# A nanobody against ParE, one swap at a time

Our target is the bacterial plasmid stabilization system protein ParE.

Target sequence: MPVAQKDMLEIVRYISKTLNNSDAADRLATELIVAAESVLPFPYASPVYTSVRPLKHEYRKQFVQNYIMFYWVDEKKKRVTIARVVYAKSDYKQLLE

Starting nanobody, numbered sequentially along the chain: EVQLVESGGGLVQPGGSLRLSCAASGFTFSTYAMAWYRQAPGKGRELVAFITRYGVTVYADSVKGRFTISRDNAKNTLYLQMNSLRPEDTAVYYCAAADVSSSRYAEFKHWGQGTLVTVSS

The predicted pose of the binder on its target:
């Protein structure tokens, strides 16, 4: 399973089951899909994520509620790669490559 | 055999209106985000309008308030209503389908052949 897909599933399960809120989980799942699609028309509009640690890609971040979607633009393949989806207040810096 | 077939282009006077259609086949239309792009002679291809699978829309600044993108998932058809047309809107208009494959990649996978819109007196 791709890591970003696993991230999304874990978040949706947490809200649905641990917080007992299926409606909020469904809304977030939809918003994450919309966010991933909506990057395509303007892939460079989101801010570059600045890291002190060297990373493999120039990541950009997009907030979705209390979560951050990290992505990078593959110019050669003309696609956007969705790398991670993480809780904004987590220690996510170590999760990026 | 994915197909996107645009129609509705033509010659129109400034201030006029046209409605473009894009008939889609060969894929599950309702699971794709859709776009209209245009390419004027000697210029690059540029976004006109984008609509997600759930109906959220995005427009280029140059067409905002004049153009409306819409979709009919039951008819597998994408539309672009173009009002208050200007000579600068003259271009070949392309329909495109965007895929968010397994929540890992987002890309425009399918493109139509285009329909010509000419705005001239």
């Amino acid at each position: 399973m791709p890591v970003a897909q696993k991230d999304m599933l874990e978040i949706v399960r947490y809200i649905s089951k641990t917080l007992n809120n299926s409606d909020a989980a469904d809304r977030l799942a939809t918003e994450l899909i919309v966010a991933a699609e909506s990057v395509l028309p303007f892939p460079y509009a989101s801010p570059v994520y600045t890291s002190v640690r060297p990373l493999k890609h120039e990541y950009r971040k997009q907030f979705v509620q209390n979560y951050i979607m990290f992505y990078w633009v593959d110019e050669k393949k003309k696609r956007v790669t969705i790398a991670r989806v993480v809780y904004a207040k987590s220690d996510y810096k170590q999760l990026l490559e | 055999e994915v197909q996107l077939v645009e129609s509705g282009g033509g010659l129109v006077q400034p201030g006029g209106s046209l409605r473009l259609s894009c008939a889609a086949s060969g894929f599950t239309f309702s699971t794709y985000a859709m776009a209209w792009y245009r390419q004027a002679p000697g210029k690059g291809r540029e976004l006109v309008a984008f609509i997600t699978r759930y109906g959220v829309t995005v427009y280029a600044d140059s067409v905002k308030g004049r153009f409306t993108i819409s979709r009919d998932n039951a008819k597998n058809t994408l539309y672009l209503q173009m009002n208050s047309l200007r000579p600068e809107d003259t271009a070949v208009y392309y329909c495109a389908a965007a895929d968010v494959s397994s929540s890992r990649y987002a890309e425009f996978k399918h493109w139509g052949q285009g329909t010509l819109v000419t705005v001239s007196s």

Every structure and every effect on binding here is a computer prediction, not a measurement.

## CDR2 and the target's helix

We begin with p.Arg53Trp. The binder's Arg53 rests against target Ile33 and Glu37, making a salt bridge and a backbone hydrogen bond with the glutamate. The computed result is much weaker binding to ParE. The variant has no reliable pose, plausibly because a bulky, neutral ring cannot replace the charge pair. The starting sequence remains our working design.

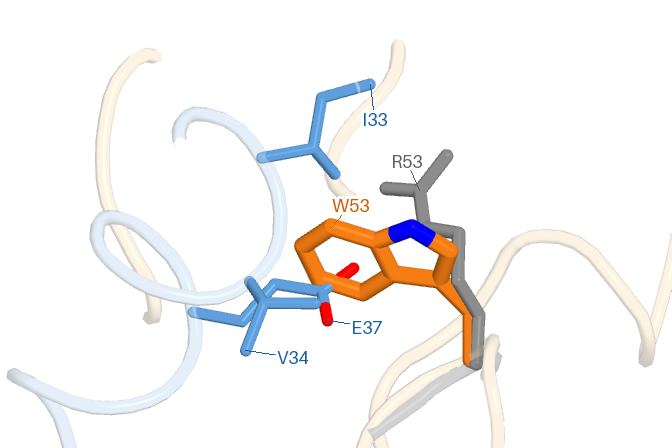
Here p.Arg53Trp is overlaid on the earlier pose, with the old side chain gray, the new one orange, and target Ile33, Val34 and Glu37 blue. Here and below, any dashes link polar atoms that lie close in one sampled model; the discussion ignores those that don't recur across predictions.

## CDR3, between strand and helix

Now take p.Tyr105Arg. Our Tyr105 lies against Arg79 and Thr81 on a target strand. With this swap in place, predicted binding is far weaker than for the working design. No dependable pose emerges, and we might suspect repulsion between the two arginines, along with the loss of the ring.

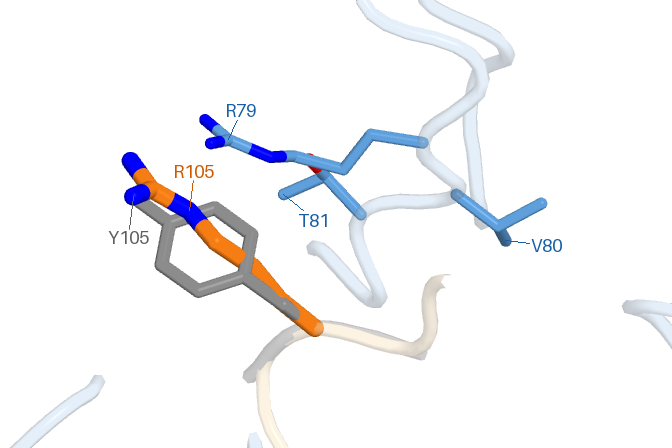
We see p.Tyr105Arg beside target Arg79, Val80 and Thr81.

The next round, p.Tyr105Phe, takes the hydroxyl off that same tyrosine beside target Arg79 and Thr81. If we make this swap, ParE is expected to find the binder a looser partner. The drop is smaller than with arginine, though the pose is again uncertain. That suggests both ring and hydroxyl contribute.

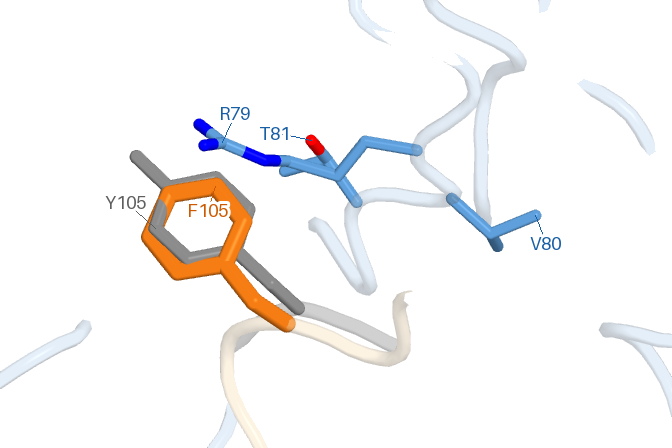
This is p.Tyr105Phe with target Arg79, Val80 and Thr81.

With p.Val100Lys, we change a valine nestled against the target's helix at Ala36 and Glu37. This variant's affinity is estimated to be far lower than the working design's. It cannot be placed with confidence. Even with a glutamate nearby, the site may be too snug for a long, charged side chain.

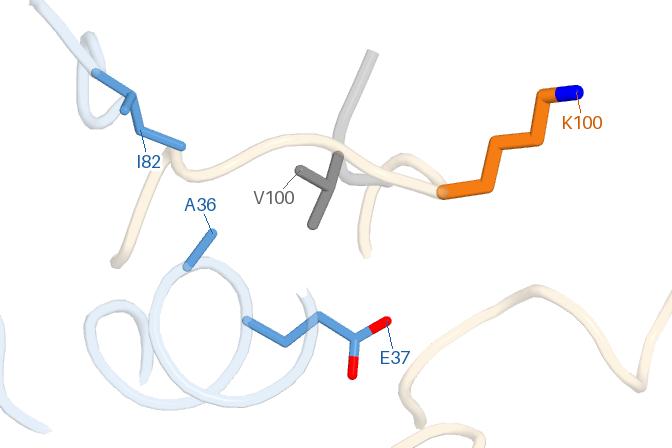
Here p.Val100Lys is laid onto the earlier pose, near target Ala36, Glu37 and Ile82.

Next is p.Ser102Gly, at a serine that only grazes target Pro2 and Gln5. If we introduce it, binding is predicted to improve. The glycine itself just brushes Gln5, but its binder neighbor Ser101 gains a backbone hydrogen bond to that residue. Glycine's flexibility perhaps lets the loop settle more comfortably. We carry this swap forward.

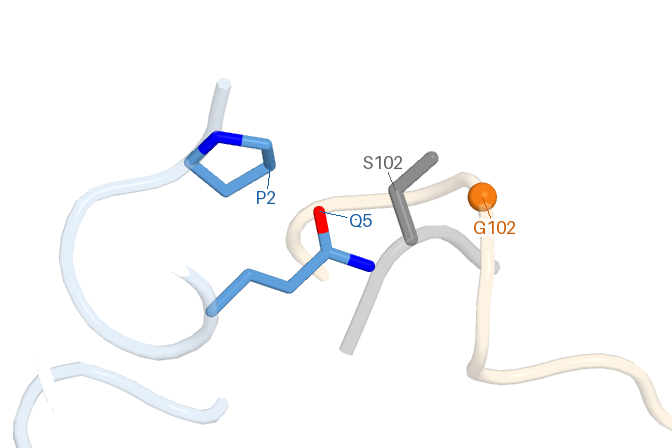
We see p.Ser102Gly with target Pro2 and Gln5.

One position along, p.Ser103Gly replaces a serine that now makes only faint contact with target Pro2 and Gln5. Modelled binding after the swap is improved, tentatively. Gly103 skims target Ala4, Gln5, Met8 and Ile82, while the hydrogen bond from our Ser101 disappears. These contacts don't readily explain the gain. The working design now carries p.Ser102Gly/p.Ser103Gly.

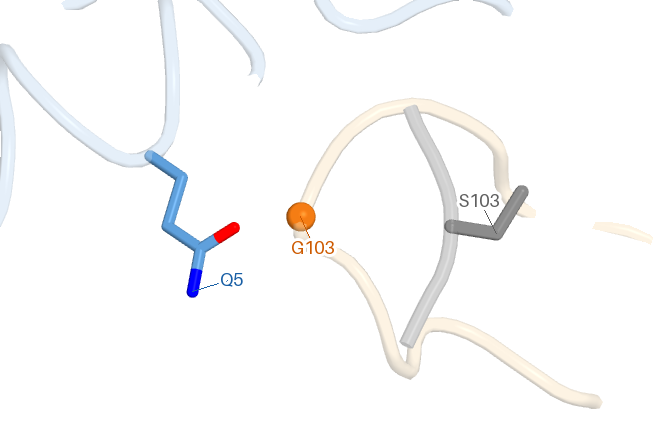
For p.Ser103Gly, the old binder is laid onto the new pose beside target Gln5.

## Around the target's Glu37 and Arg79

Over in CDR1, p.Ala33Lys changes an alanine sitting against target Glu37. The calculation gives much weaker binding, with no trustworthy pose. You might have pictured a salt bridge, but there may be room here only for a small residue.

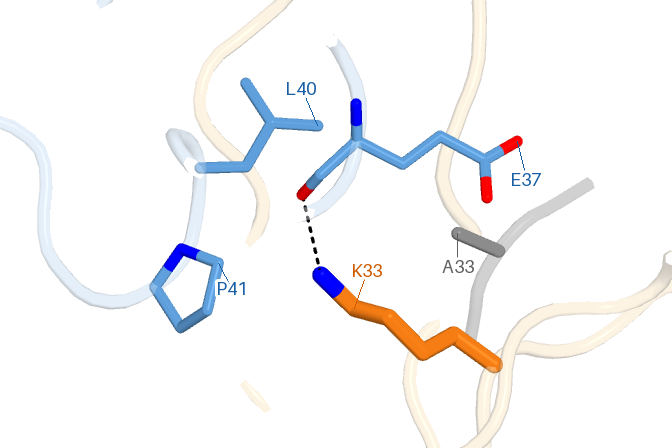
This is p.Ala33Lys near target Glu37, Leu40 and Pro41.

Consider p.Tyr105Leu. In the current working design, our tyrosine still lies along target Arg79 and Thr81, and it also hydrogen-bonds to Arg79. With leucine in place, computed binding is far weaker. The geometry is unresolved, but a branched, greasy side chain seems a poor substitute for a flat ring with a polar tip.

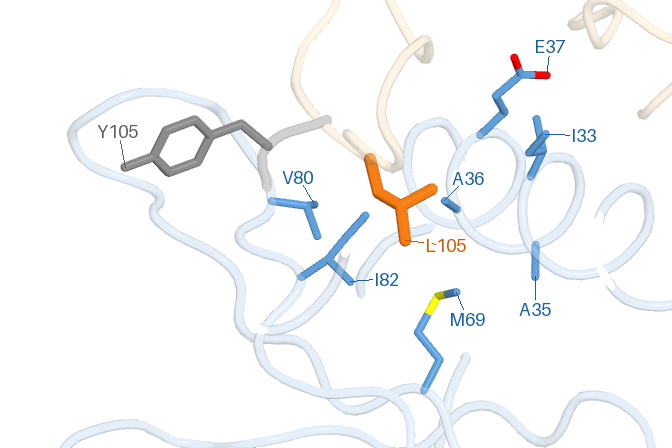
Overlaid on the earlier pose, p.Tyr105Leu appears with target residues including Ile33, Ala36, Glu37, Val80 and Ile82.

In CDR2, p.Thr52Ala trims a threonine that leans on target Glu37. If we build this in, ParE is predicted to find a much looser partner. We get no firm pose. Alanine presumably leaves empty some space that threonine fills, and it also gives up a hydroxyl.

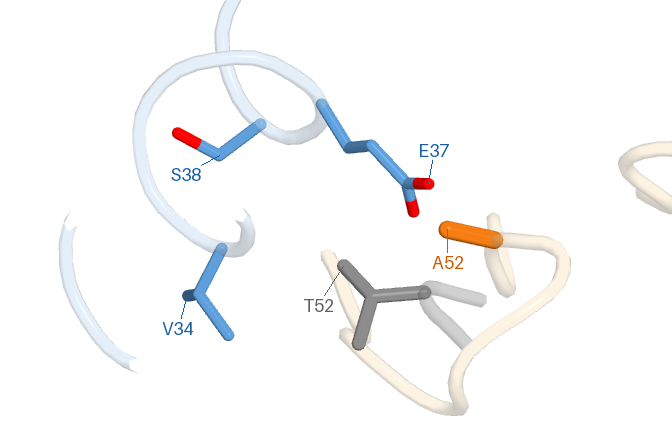
We see p.Thr52Ala with target Val34, Glu37 and Ser38.

## CDR2 and the end of the target's helix

This round is p.Val58Tyr, at a valine touching Phe42 in the target loop just past the helix. We estimate the variant's affinity to be lower than the working design's. Yet the tyrosine keeps the Phe42 contact and reaches target Ser38, even forming a hydrogen bond to it. The contacts don't account for the loss, so remember that an added hydrogen bond is no guarantee of a gain. Valine stays.

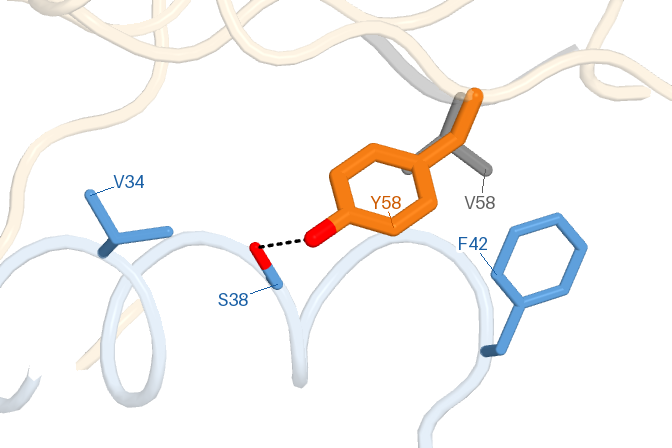
Here is p.Val58Tyr beside target Val34, Ser38 and Phe42.

With p.Thr52Leu, we return to the threonine against target Glu37. If leucine goes in, binding is expected to weaken sharply. The binder finds no convincing position. Since both a smaller and a larger nonpolar residue fare badly, threonine's compact shape or its polarity probably matters.

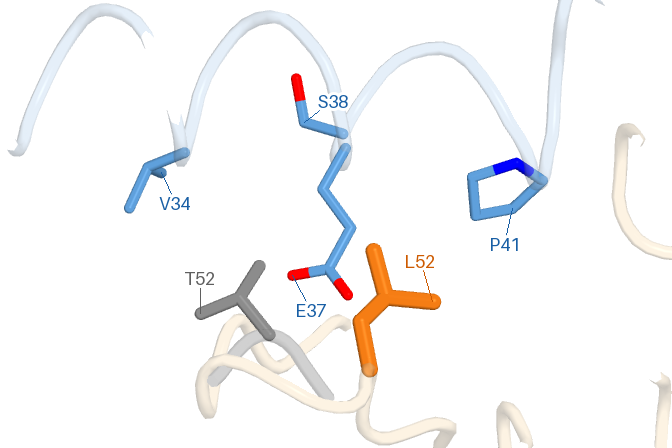
This is p.Thr52Leu among target Val34, Glu37, Ser38 and Pro41.

## CDR3 along the target's strand

Now for p.Glu107Ala. Our Glu107 rests on target Arg79, although the working design lacks the salt bridge they shared at the start. Predicted binding after the swap is greatly reduced, tentatively. Without a reliable pose, we can only infer that a negative charge near that arginine is still useful.

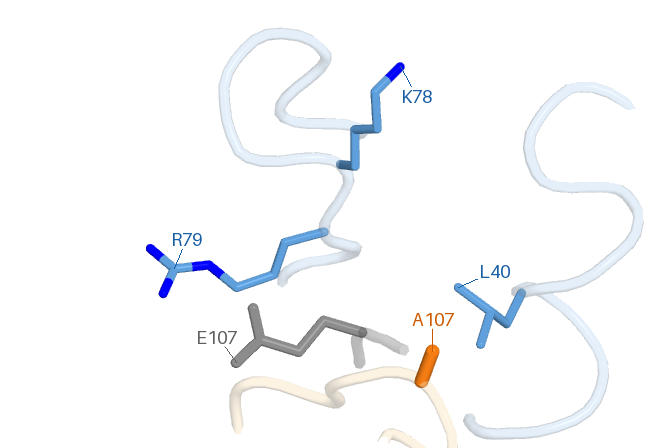
We see p.Glu107Ala with target Leu40, Lys78 and Arg79.

Then p.Tyr105Arg comes around again, this time in the loop with two glycines, where the tyrosine touches target Thr81 and hydrogen-bonds to Arg79. We compute much weaker binding to ParE. The pose is uncertain, and the altered loop apparently does not make up for trading the ring for a positive charge.

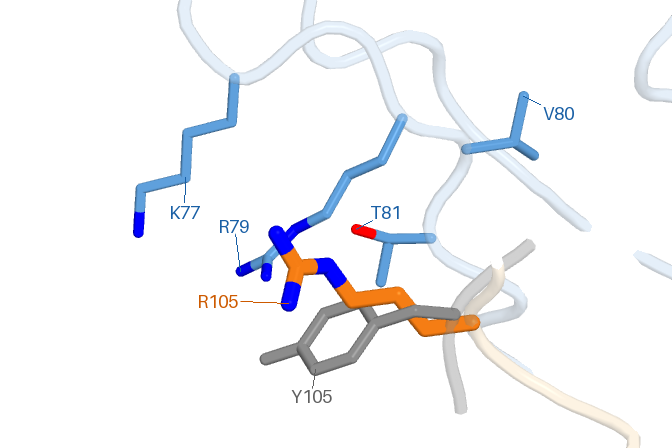
Here p.Tyr105Arg is overlaid on the earlier pose, with target Lys77, Arg79, Val80 and Thr81.

## The tyrosines of CDR2 and CDR3

The swap p.Tyr54Gly removes a side chain that spans Thr30, Ile33 and Val34 on the target's helix. With glycine there, modelled binding is far weaker than for the working design. Gly54 holds no lasting contact. Elsewhere, our Ala33 loses target Glu37 and our Tyr105 loses target Thr81, although our Glu107 regains its salt bridge to Arg79. The ring may help seat the whole binder.

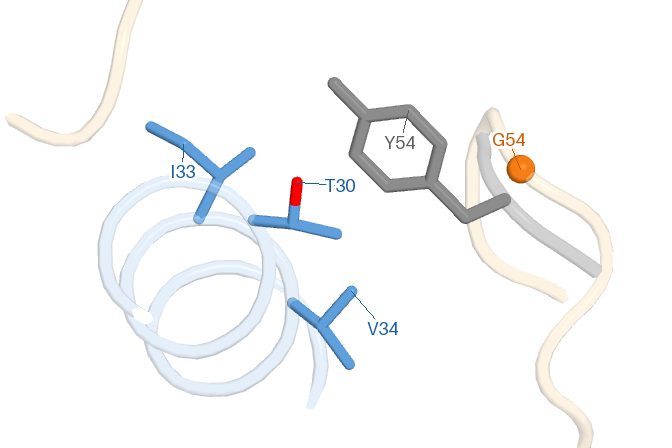
This is p.Tyr54Gly beside target Thr30, Ile33 and Val34.

Next, p.Tyr59Gly changes a tyrosine that scarcely reaches target Phe42. If we engineer this in, ParE is expected to find a far looser partner. No settled pose appears. So faint a contact hardly explains the drop; perhaps the tyrosine supports the nanobody's own fold.

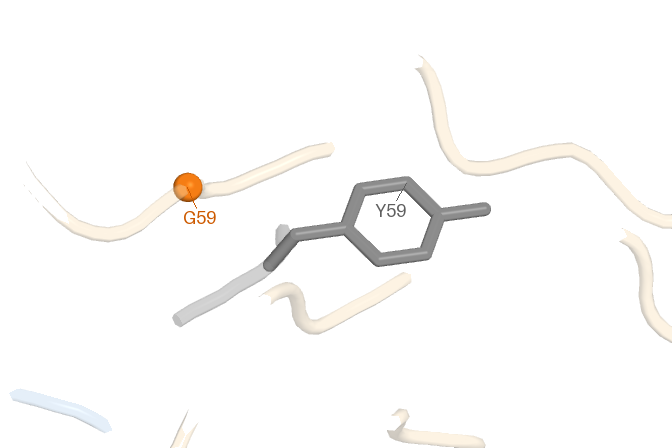
We see p.Tyr59Gly, with no target residue close enough to be drawn.

Back in CDR3, p.Tyr105Trp replaces the ring that lies on target Arg79 and Thr81 and hydrogen-bonds to the arginine. The estimated affinity is far below the working design's, and the variant cannot be placed reliably. Being aromatic seems insufficient, since tryptophan is larger and lacks the hydroxyl. We keep tyrosine.

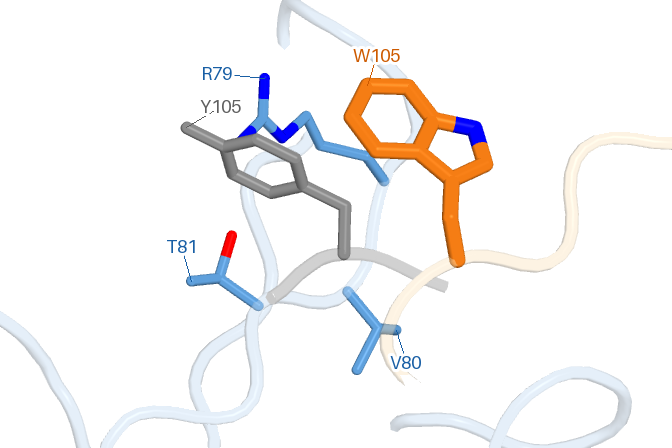
Here is p.Tyr105Trp with target Arg79, Val80 and Thr81.

## Against the target's helices

Take p.Val56Arg, where our CDR2 valine meets target Val34. If arginine is introduced, binding is predicted to weaken greatly. There is no clear pose to inspect, but a long, charged group likely suits this small hydrophobic contact poorly.

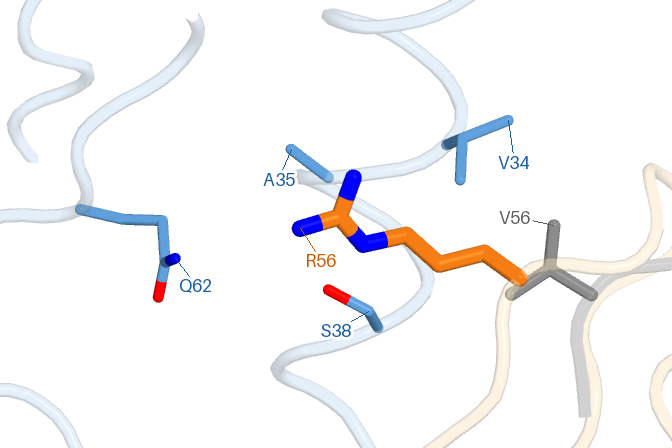
This is p.Val56Arg near target Val34, Ala35, Ser38 and Gln62.

Now take p.Gly103Leu, where our CDR3 glycine lightly brushes target Ala4, Gln5, Met8 and Ile82. Computed binding after the swap is improved, tentatively. Leucine settles against target Ala4, Met8 and Ile33. It probably covers a hydrophobic patch that serine and glycine are too small to fill. Leu103 joins the working design.

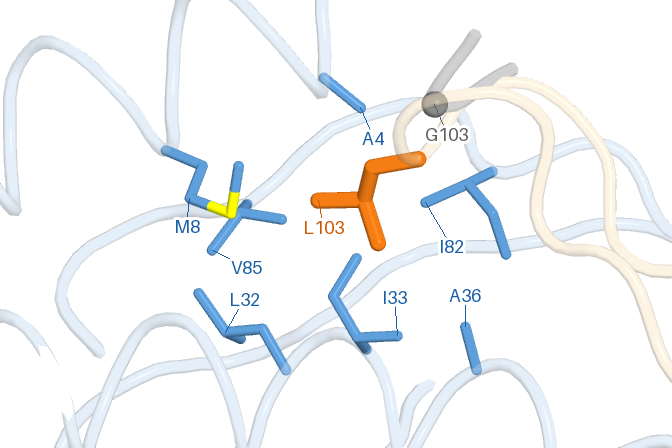
We see p.Gly103Leu among target residues including Ala4, Met8, Ile33 and Ile82.

With p.Ala33Asp, we revisit the CDR1 alanine against target Glu37. The calculation returns much weaker binding and no dependable pose. The two acids may repel, but lysine also fares badly here, so crowding or burying a charge is the likelier shared cause. Alanine stays.

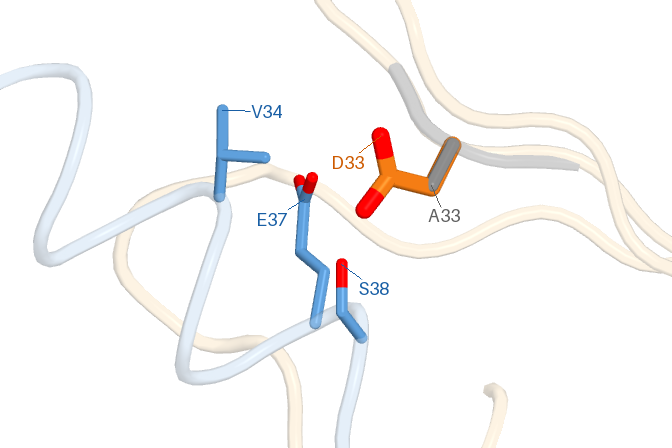
Here p.Ala33Asp is laid onto the earlier pose, beside target Val34, Glu37 and Ser38.

## The whole interface

The top-ranked design in this series carries p.Ser102Gly/p.Ser103Leu. It is predicted to bind far better than the start, and its interface is modelled with confidence.

Final sequence: EVQLVESGGGLVQPGGSLRLSCAASGFTFSTYAMAWYRQAPGKGRELVAFITRYGVTVYADSVKGRFTISRDNAKNTLYLQMNSLRPEDTAVYYCAAADVSGLRYAEFKHWGQGTLVTVSS

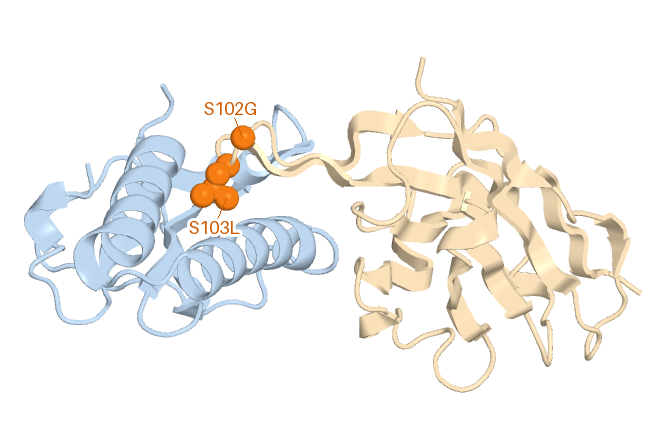
The whole final complex shows ParE in pale blue and the binder in pale orange, with side chains that differ from the start as orange spheres.

So what does ParE want from a binder? Along its strand, the predictions favor a CDR3 paired backbone to backbone, our Arg104 with target Ile82 and our Ala106 with target Val80. Facing target Arg79, they favor glutamate at binder position 107 and tyrosine at 105, which outranks every replacement tried. Earlier in the loop, they favor a flexible glycine at 102 and a hydrophobic leucine at 103.

Around target Glu37, the preference is for our Arg53 to supply the positive charge, with compact residues at Ala33, Thr52 and Val100. Our Leu47, Phe50, Val58 and Phe108 cover the target's hydrophobic stretch from Leu40 to Phe42, though of these only Val58 is varied here. The predictions also favor keeping our Tyr54, Val56 and Tyr59, even though they, like Thr52, are not among the final pose's main contacts.

And they advise against the charged residues tried at binder positions 33, 56, 100 and 105, against large rings at 53 and 58, and against stripping either CDR2 tyrosine down to glycine.